The surface that this binder covered on antitermination protein Q from Pasteurella multocida was a largely nonpolar patch of helix and loop, bordered by glutamates on one side and a long loop on the other. The binder was a 64-residue minibinder with two helices. All structures here were modelled, so every effect on binding is a prediction, not a measurement.

Target sequence: MTTINRSDVKKMLRKWGHWGNIRFGTEYPSSAPLMYQRQKIAYCSSRCNDAQGMILDQFVSNLACVNEEYRELLVAVYVYQVPLSVISKENDRAERTIRDWLETAELIVLGQIIQNRKTMATLSFLVA

Starting binder: QSVLLRYAERQLRKTRRWVRRELRRLERRGNLDPEKIAFLIHQLRMATRMYLFFLRRAIRKANA

Step 1 made the mutations V3P and E35R. V3, at the start of the binder's first helix, lay against target K89 and E90 and made a backbone hydrogen bond to E90, while E35 had no steady contact. The predicted effect on binding was a large improvement, and the variant became the current lead. P3 kept the packing without the hydrogen bond, R35 made no steady contact, and binder H42 now touched target G25. Proline suits the first turn of a helix and may have steadied it, but neither mutation was tested alone.

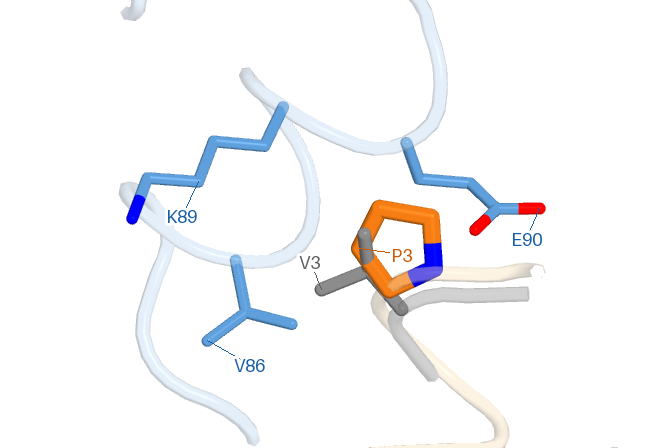
V3P beside target V86, K89 and E90, with the old side chain gray, the new one orange and target residues blue. In every panel, a dashed line is a polar contact in that particular model; the discussion ignores those that don't recur across predictions.

Step 2 combined Y7E, Q43M and M50F. Binder Y7 rested on target V82, P83 and V86, M50 rested on target Y80, and Q43 was free. Interaction was predicted to be strongly disfavoured, and no reliable complex emerged. A charge on the nonpolar patch, or a rigid ring crowding Y80, could have been responsible.

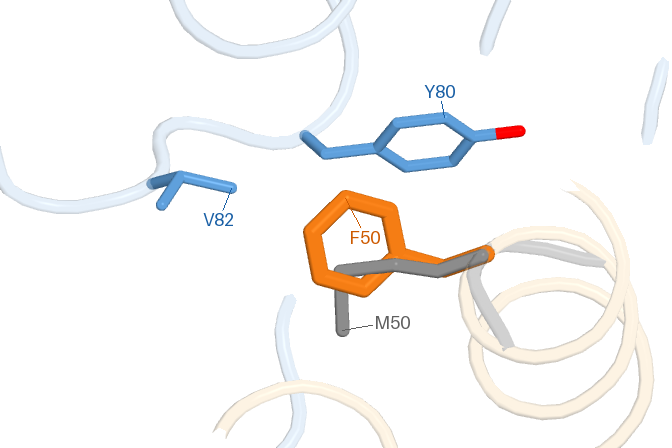
M50F laid onto the earlier pose, near target Y80 and V82.

Step 3 tried Y7R, R45E and K61T. Besides replacing Y7, it changed R45, which grazed target F24, and K61, which formed a salt bridge with target E69. The variant was classed as sharply affinity-reducing in the prediction, with no dependable pose. Variants with either charge at position 7 had now fared badly, suggesting a need for the aromatic ring, although both carried other mutations.

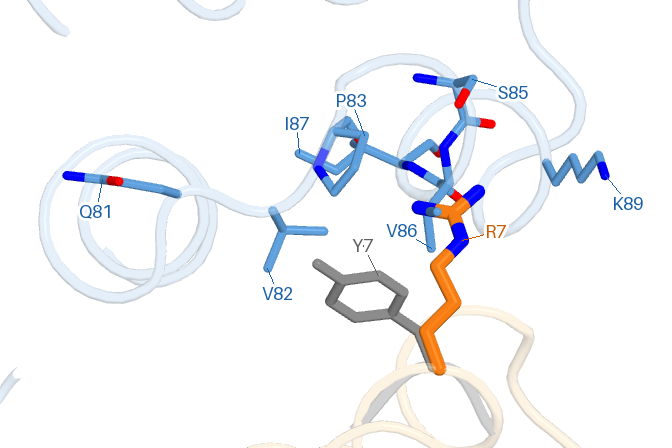
Y7R laid onto the earlier pose, near target V82, P83 and V86.

Step 4 introduced H42N, Q43N and F54L. Binder H42 touched target G25, Q43 had no steady partner, and F54 sat on target A76 and V82. Predicted binding went down steeply. The binder shifted: N42 and L54 held no steady contacts, N43 only brushed target R23, and binder R57 stopped packing on target E90. Leucine may have been too small to fill the phenylalanine's place.

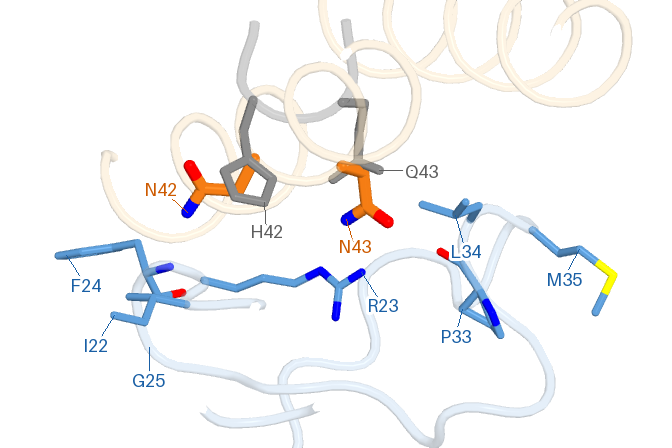
H42N and Q43N near target R23, F24 and G25.

Step 5 made S2A, F53Y and K61R. Binder S2 hydrogen-bonded to target E90, F53 lay across target E72, V75 and Y80, and K61 paired with target E69. Modelled binding was far worse than the current lead's, and the binder could not be placed with confidence. K61R preserved the charge, so the hydroxyl lost at position 2 or added at 53 seemed the likelier cause.

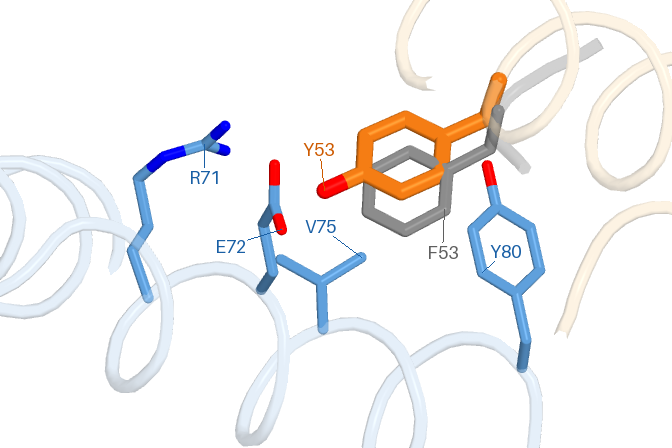
F53Y near target E72, V75 and Y80.

Step 6 paired L40F with R60I. Binder L40 had no steady contact, whereas R60 formed salt bridges with target E69 and E72. The computed effect was about neutral, and the current lead stayed. Neither new residue engaged the target. The R60 bridges thus appeared dispensable, perhaps because binder R57 and K61 already served those glutamates.

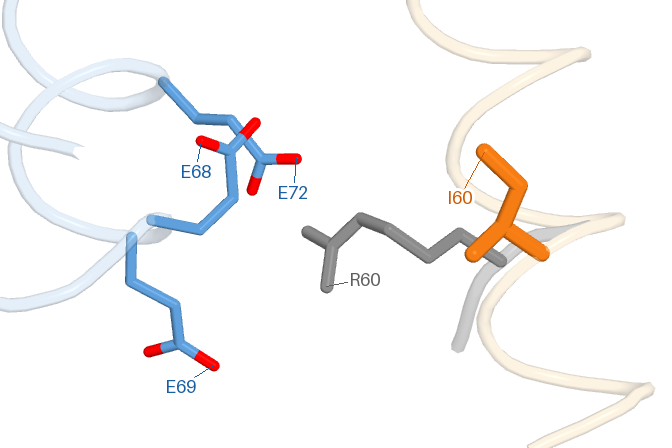
R60I near target E68, E69 and E72.

Step 7 made Q11E, at a binder position without steady contacts, and F54Y, at the ring covering target A76 and V82. Interaction was predicted to be disfavoured. E11 stayed free, and Y54 lay against target Y80 instead. Binder H42 lost target G25, F53 lost E72, and R57 lost its bridge to E69. The hydroxyl probably fitted the nonpolar site poorly and displaced neighbouring contacts.

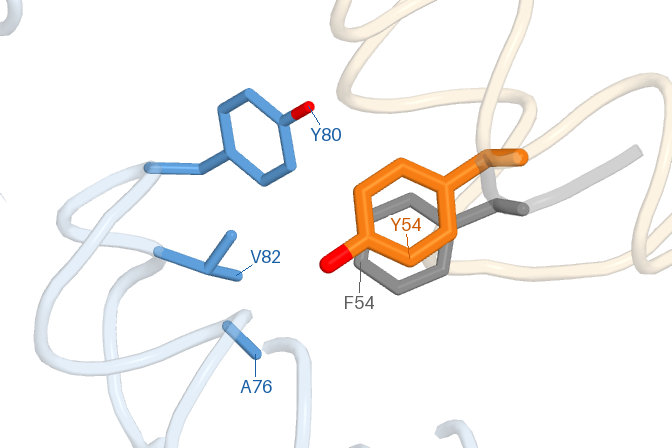
F54Y with target A76, Y80 and V82.

Step 8 altered the binder's tip with Q1D, P3A and L4D. Q1 was free, P3 leaned on target K89 and E90, and L4 held E90 through packing and a backbone hydrogen bond. The prediction classed this variant as strongly affinity-reducing and gave no trustworthy pose. Aspartates so near target E90 plausibly repelled it.

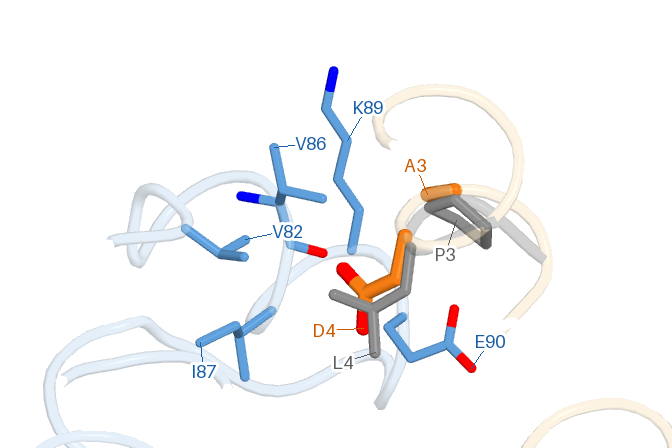
L4D and P3A laid onto the earlier pose, near target V86, K89 and E90.

Step 9 combined I37V, H42N and M46I. Binder I37 had no steady contact, H42 touched target G25, and M46 touched target N21. Predicted binding went up, and this variant became the current lead. V37 stayed free, N42 hydrogen-bonded to the backbone of target N21, and I46 reached both N21 and Y80. The short amide and branched side chain may together have seated the helix more snugly. H42N had also appeared in step 4, so that loss was unlikely to reflect H42N alone.

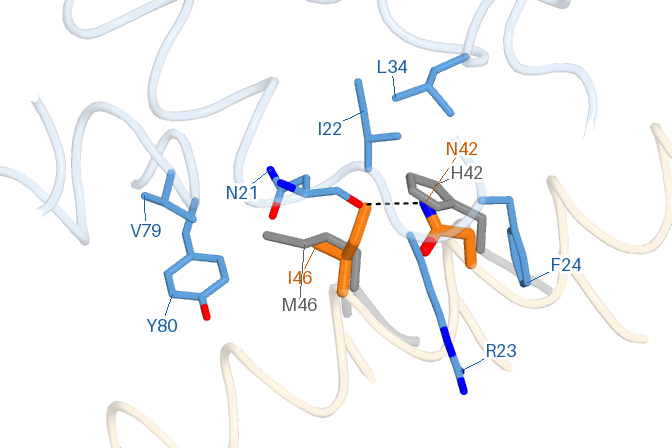
H42N and M46I near target N21, R23 and Y80.

Step 10 made R49K and R57E. Binder R49 only skimmed target Y80, but R57 formed salt bridges with target E69, E72 and E90 and packed against the latter two. Expected binding was far worse than the current lead's, with no convincing pose. Placing a negative charge among glutamates was the most likely cause.

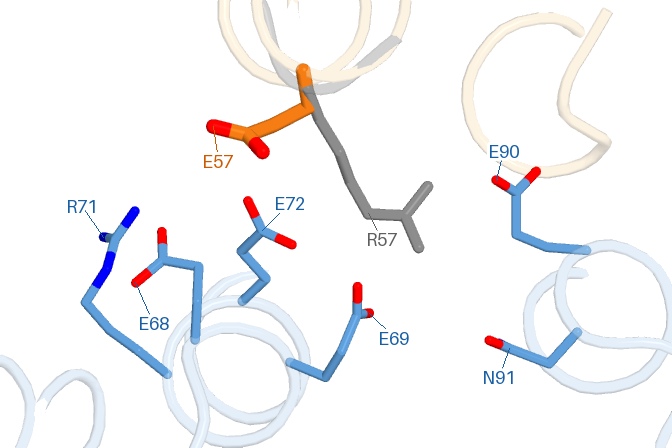
R57E laid onto the earlier pose, among target E69, E72 and E90.

Step 11 joined R57E to R35H and F54M. In the current lead, R35 touched target P29 and F54 covered target A76 and V82. The predicted effect was a large reduction, and no reliable complex formed. The repeated charge reversal could explain this, leaving the other mutations hard to judge.

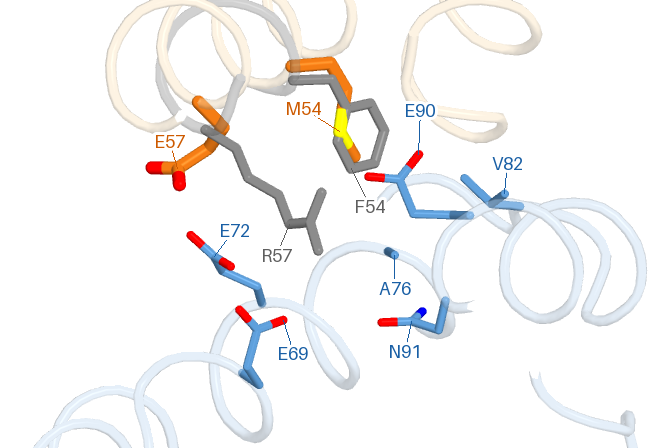
R57E and F54M laid onto the earlier pose, near target E69, E72, A76, V82 and E90.

Step 12 tried R49V and R57G, replacing the binder arginines beside target Y80 and within the glutamate cluster. Interaction was predicted to be heavily disfavoured, again without a dependable pose. Glycine adds no repelling charge, so losing the salt bridges may itself have been costly, though glycine also weakens helices.

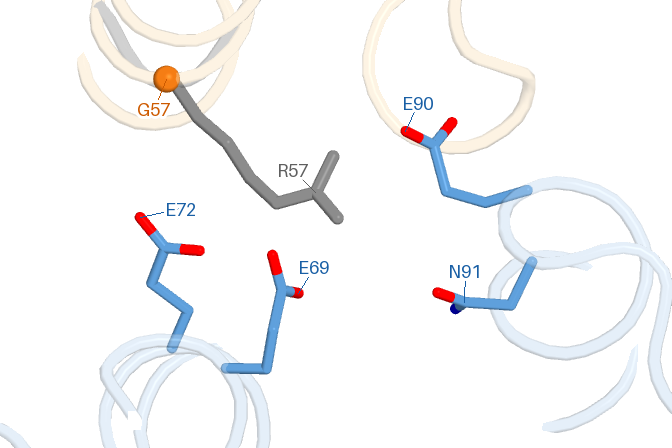
R57G laid onto the earlier pose, near target E69, E72 and E90.

Step 13 introduced F39M, R45D and M50Q. Binder F39 had no steady contact in the current lead, R45 lay against the like-charged target R23, and M50 rested on target Y80. The computed classification was affinity-neutral, and the variant was not kept. M39 stayed free and Q50 still packed on Y80. D45 gained a salt bridge with R23 but came close to target E27, apparently trading one repulsion for another.

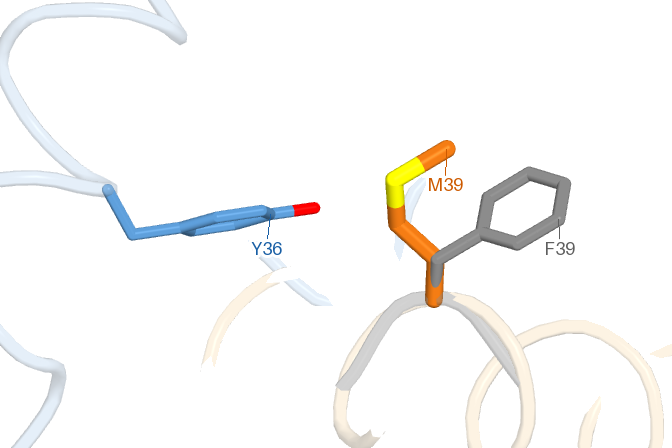
F39M near target Y36, with the old binder laid onto the new pose.

Step 14 made S2L, F53Y and R57I, changing the binder's hydrogen bond to target E90, its ring on target E72, V75 and Y80, and its arginine among the glutamates. Predicted binding fell sharply, and no credible pose was found. Isoleucine could not replace the salt bridges, but positions 2 and 53 had also changed in step 5, so the cause remained uncertain.

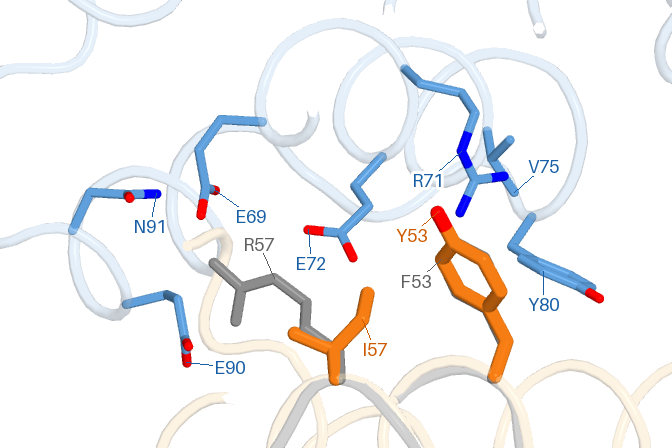
F53Y and R57I laid onto the earlier pose, near target E69, E72, V75, Y80 and E90.

Step 15 paired P3A with Q43N. Binder P3 packed against target K89 and E90, and Q43 grazed target Y36. Modelled binding was worse than the current lead's. A3 kept the packing and regained the backbone hydrogen bond to E90, while N43 had no steady contact. The contacts did not explain the drop; losing proline's rigidity or gaining asparagine, a poor helix former, might have mattered.

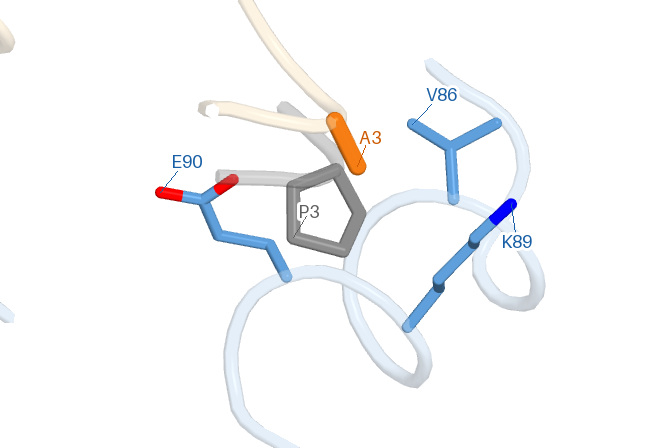
P3A beside target V86, K89 and E90.

Step 16 combined K36L, I46T and R60Q. Binder K36 was free, I46 packed on target N21 and Y80, and R60 bridged to target E69 and E72. The predicted effect was a large reduction, with no reliable pose. Since R60 had proved replaceable in step 6, suspicion fell mainly on the smaller, more polar threonine at position 46.

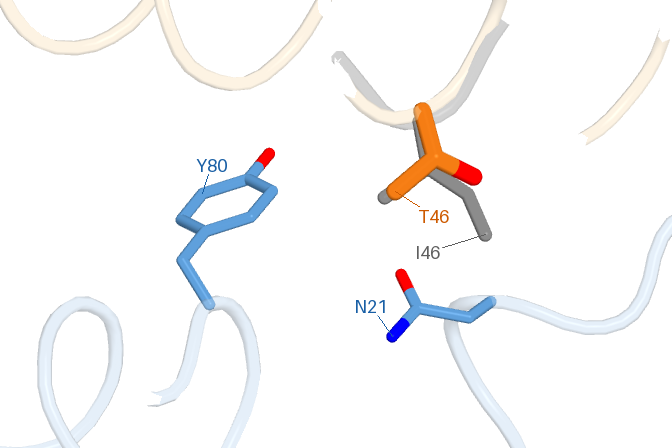
I46T laid onto the earlier pose, near target N21 and Y80.

Step 17 made L23Y, N31D and I41L, all at binder positions with no steady target contact. Interaction was predicted to be favoured, and the variant became the current lead. The new residues also stayed clear of the target, but binder K36 now packed on target Y28, and binder R49 approached the like-charged target R23. Any benefit was probably indirect, through the way the two helices sat together.

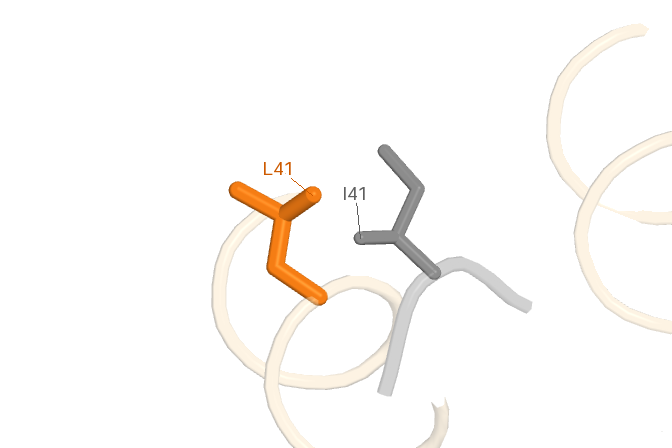
I41L, with no target residue close enough to be drawn.

This was the best design overall, predicted to bind far better than the start and with a confidently modelled interface. It carried V3P and E35R from step 1, I37V, H42N and M46I from step 9, and L23Y, N31D and I41L from step 17.

Final binder: QSPLLRYAERQLRKTRRWVRREYRRLERRGDLDPRKVAFLLNQLRIATRMYLFFLRRAIRKANA

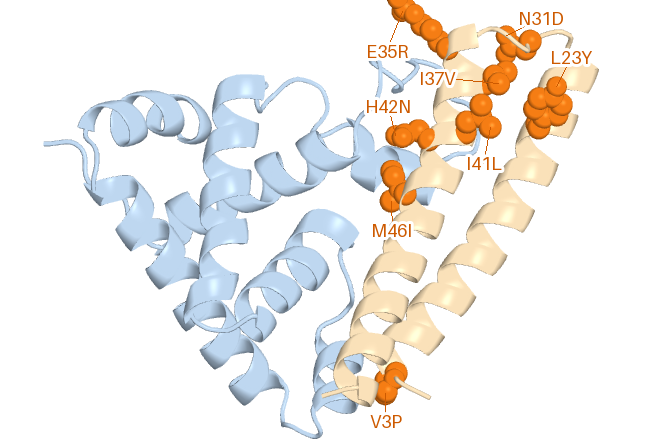
The final complex, with the target pale blue, the binder pale orange and side chains that differ from the start as orange spheres.

Because mutations always came in groups, the lessons for single positions remained inferences. The predictions most consistently favoured arginine at binder position 57, among target E69, E72 and E90. They also favoured tyrosine at 7 over target V82, P83 and V86, and phenylalanines at 53 and 54 over target V75, A76, Y80 and V82. Near target N21 and Y80, they preferred asparagine at 42 together with isoleucine at 46, and at target E90 they preferred the binder tip of S2, P3 and L4. Binder position 60 tolerated losing its charge, and position 50 accepted methionine or glutamine. The changes they disfavoured were acidic residues facing the glutamates, charges on the nonpolar patch, added hydroxyls at 53 or 54, and smaller side chains at 46 or 54.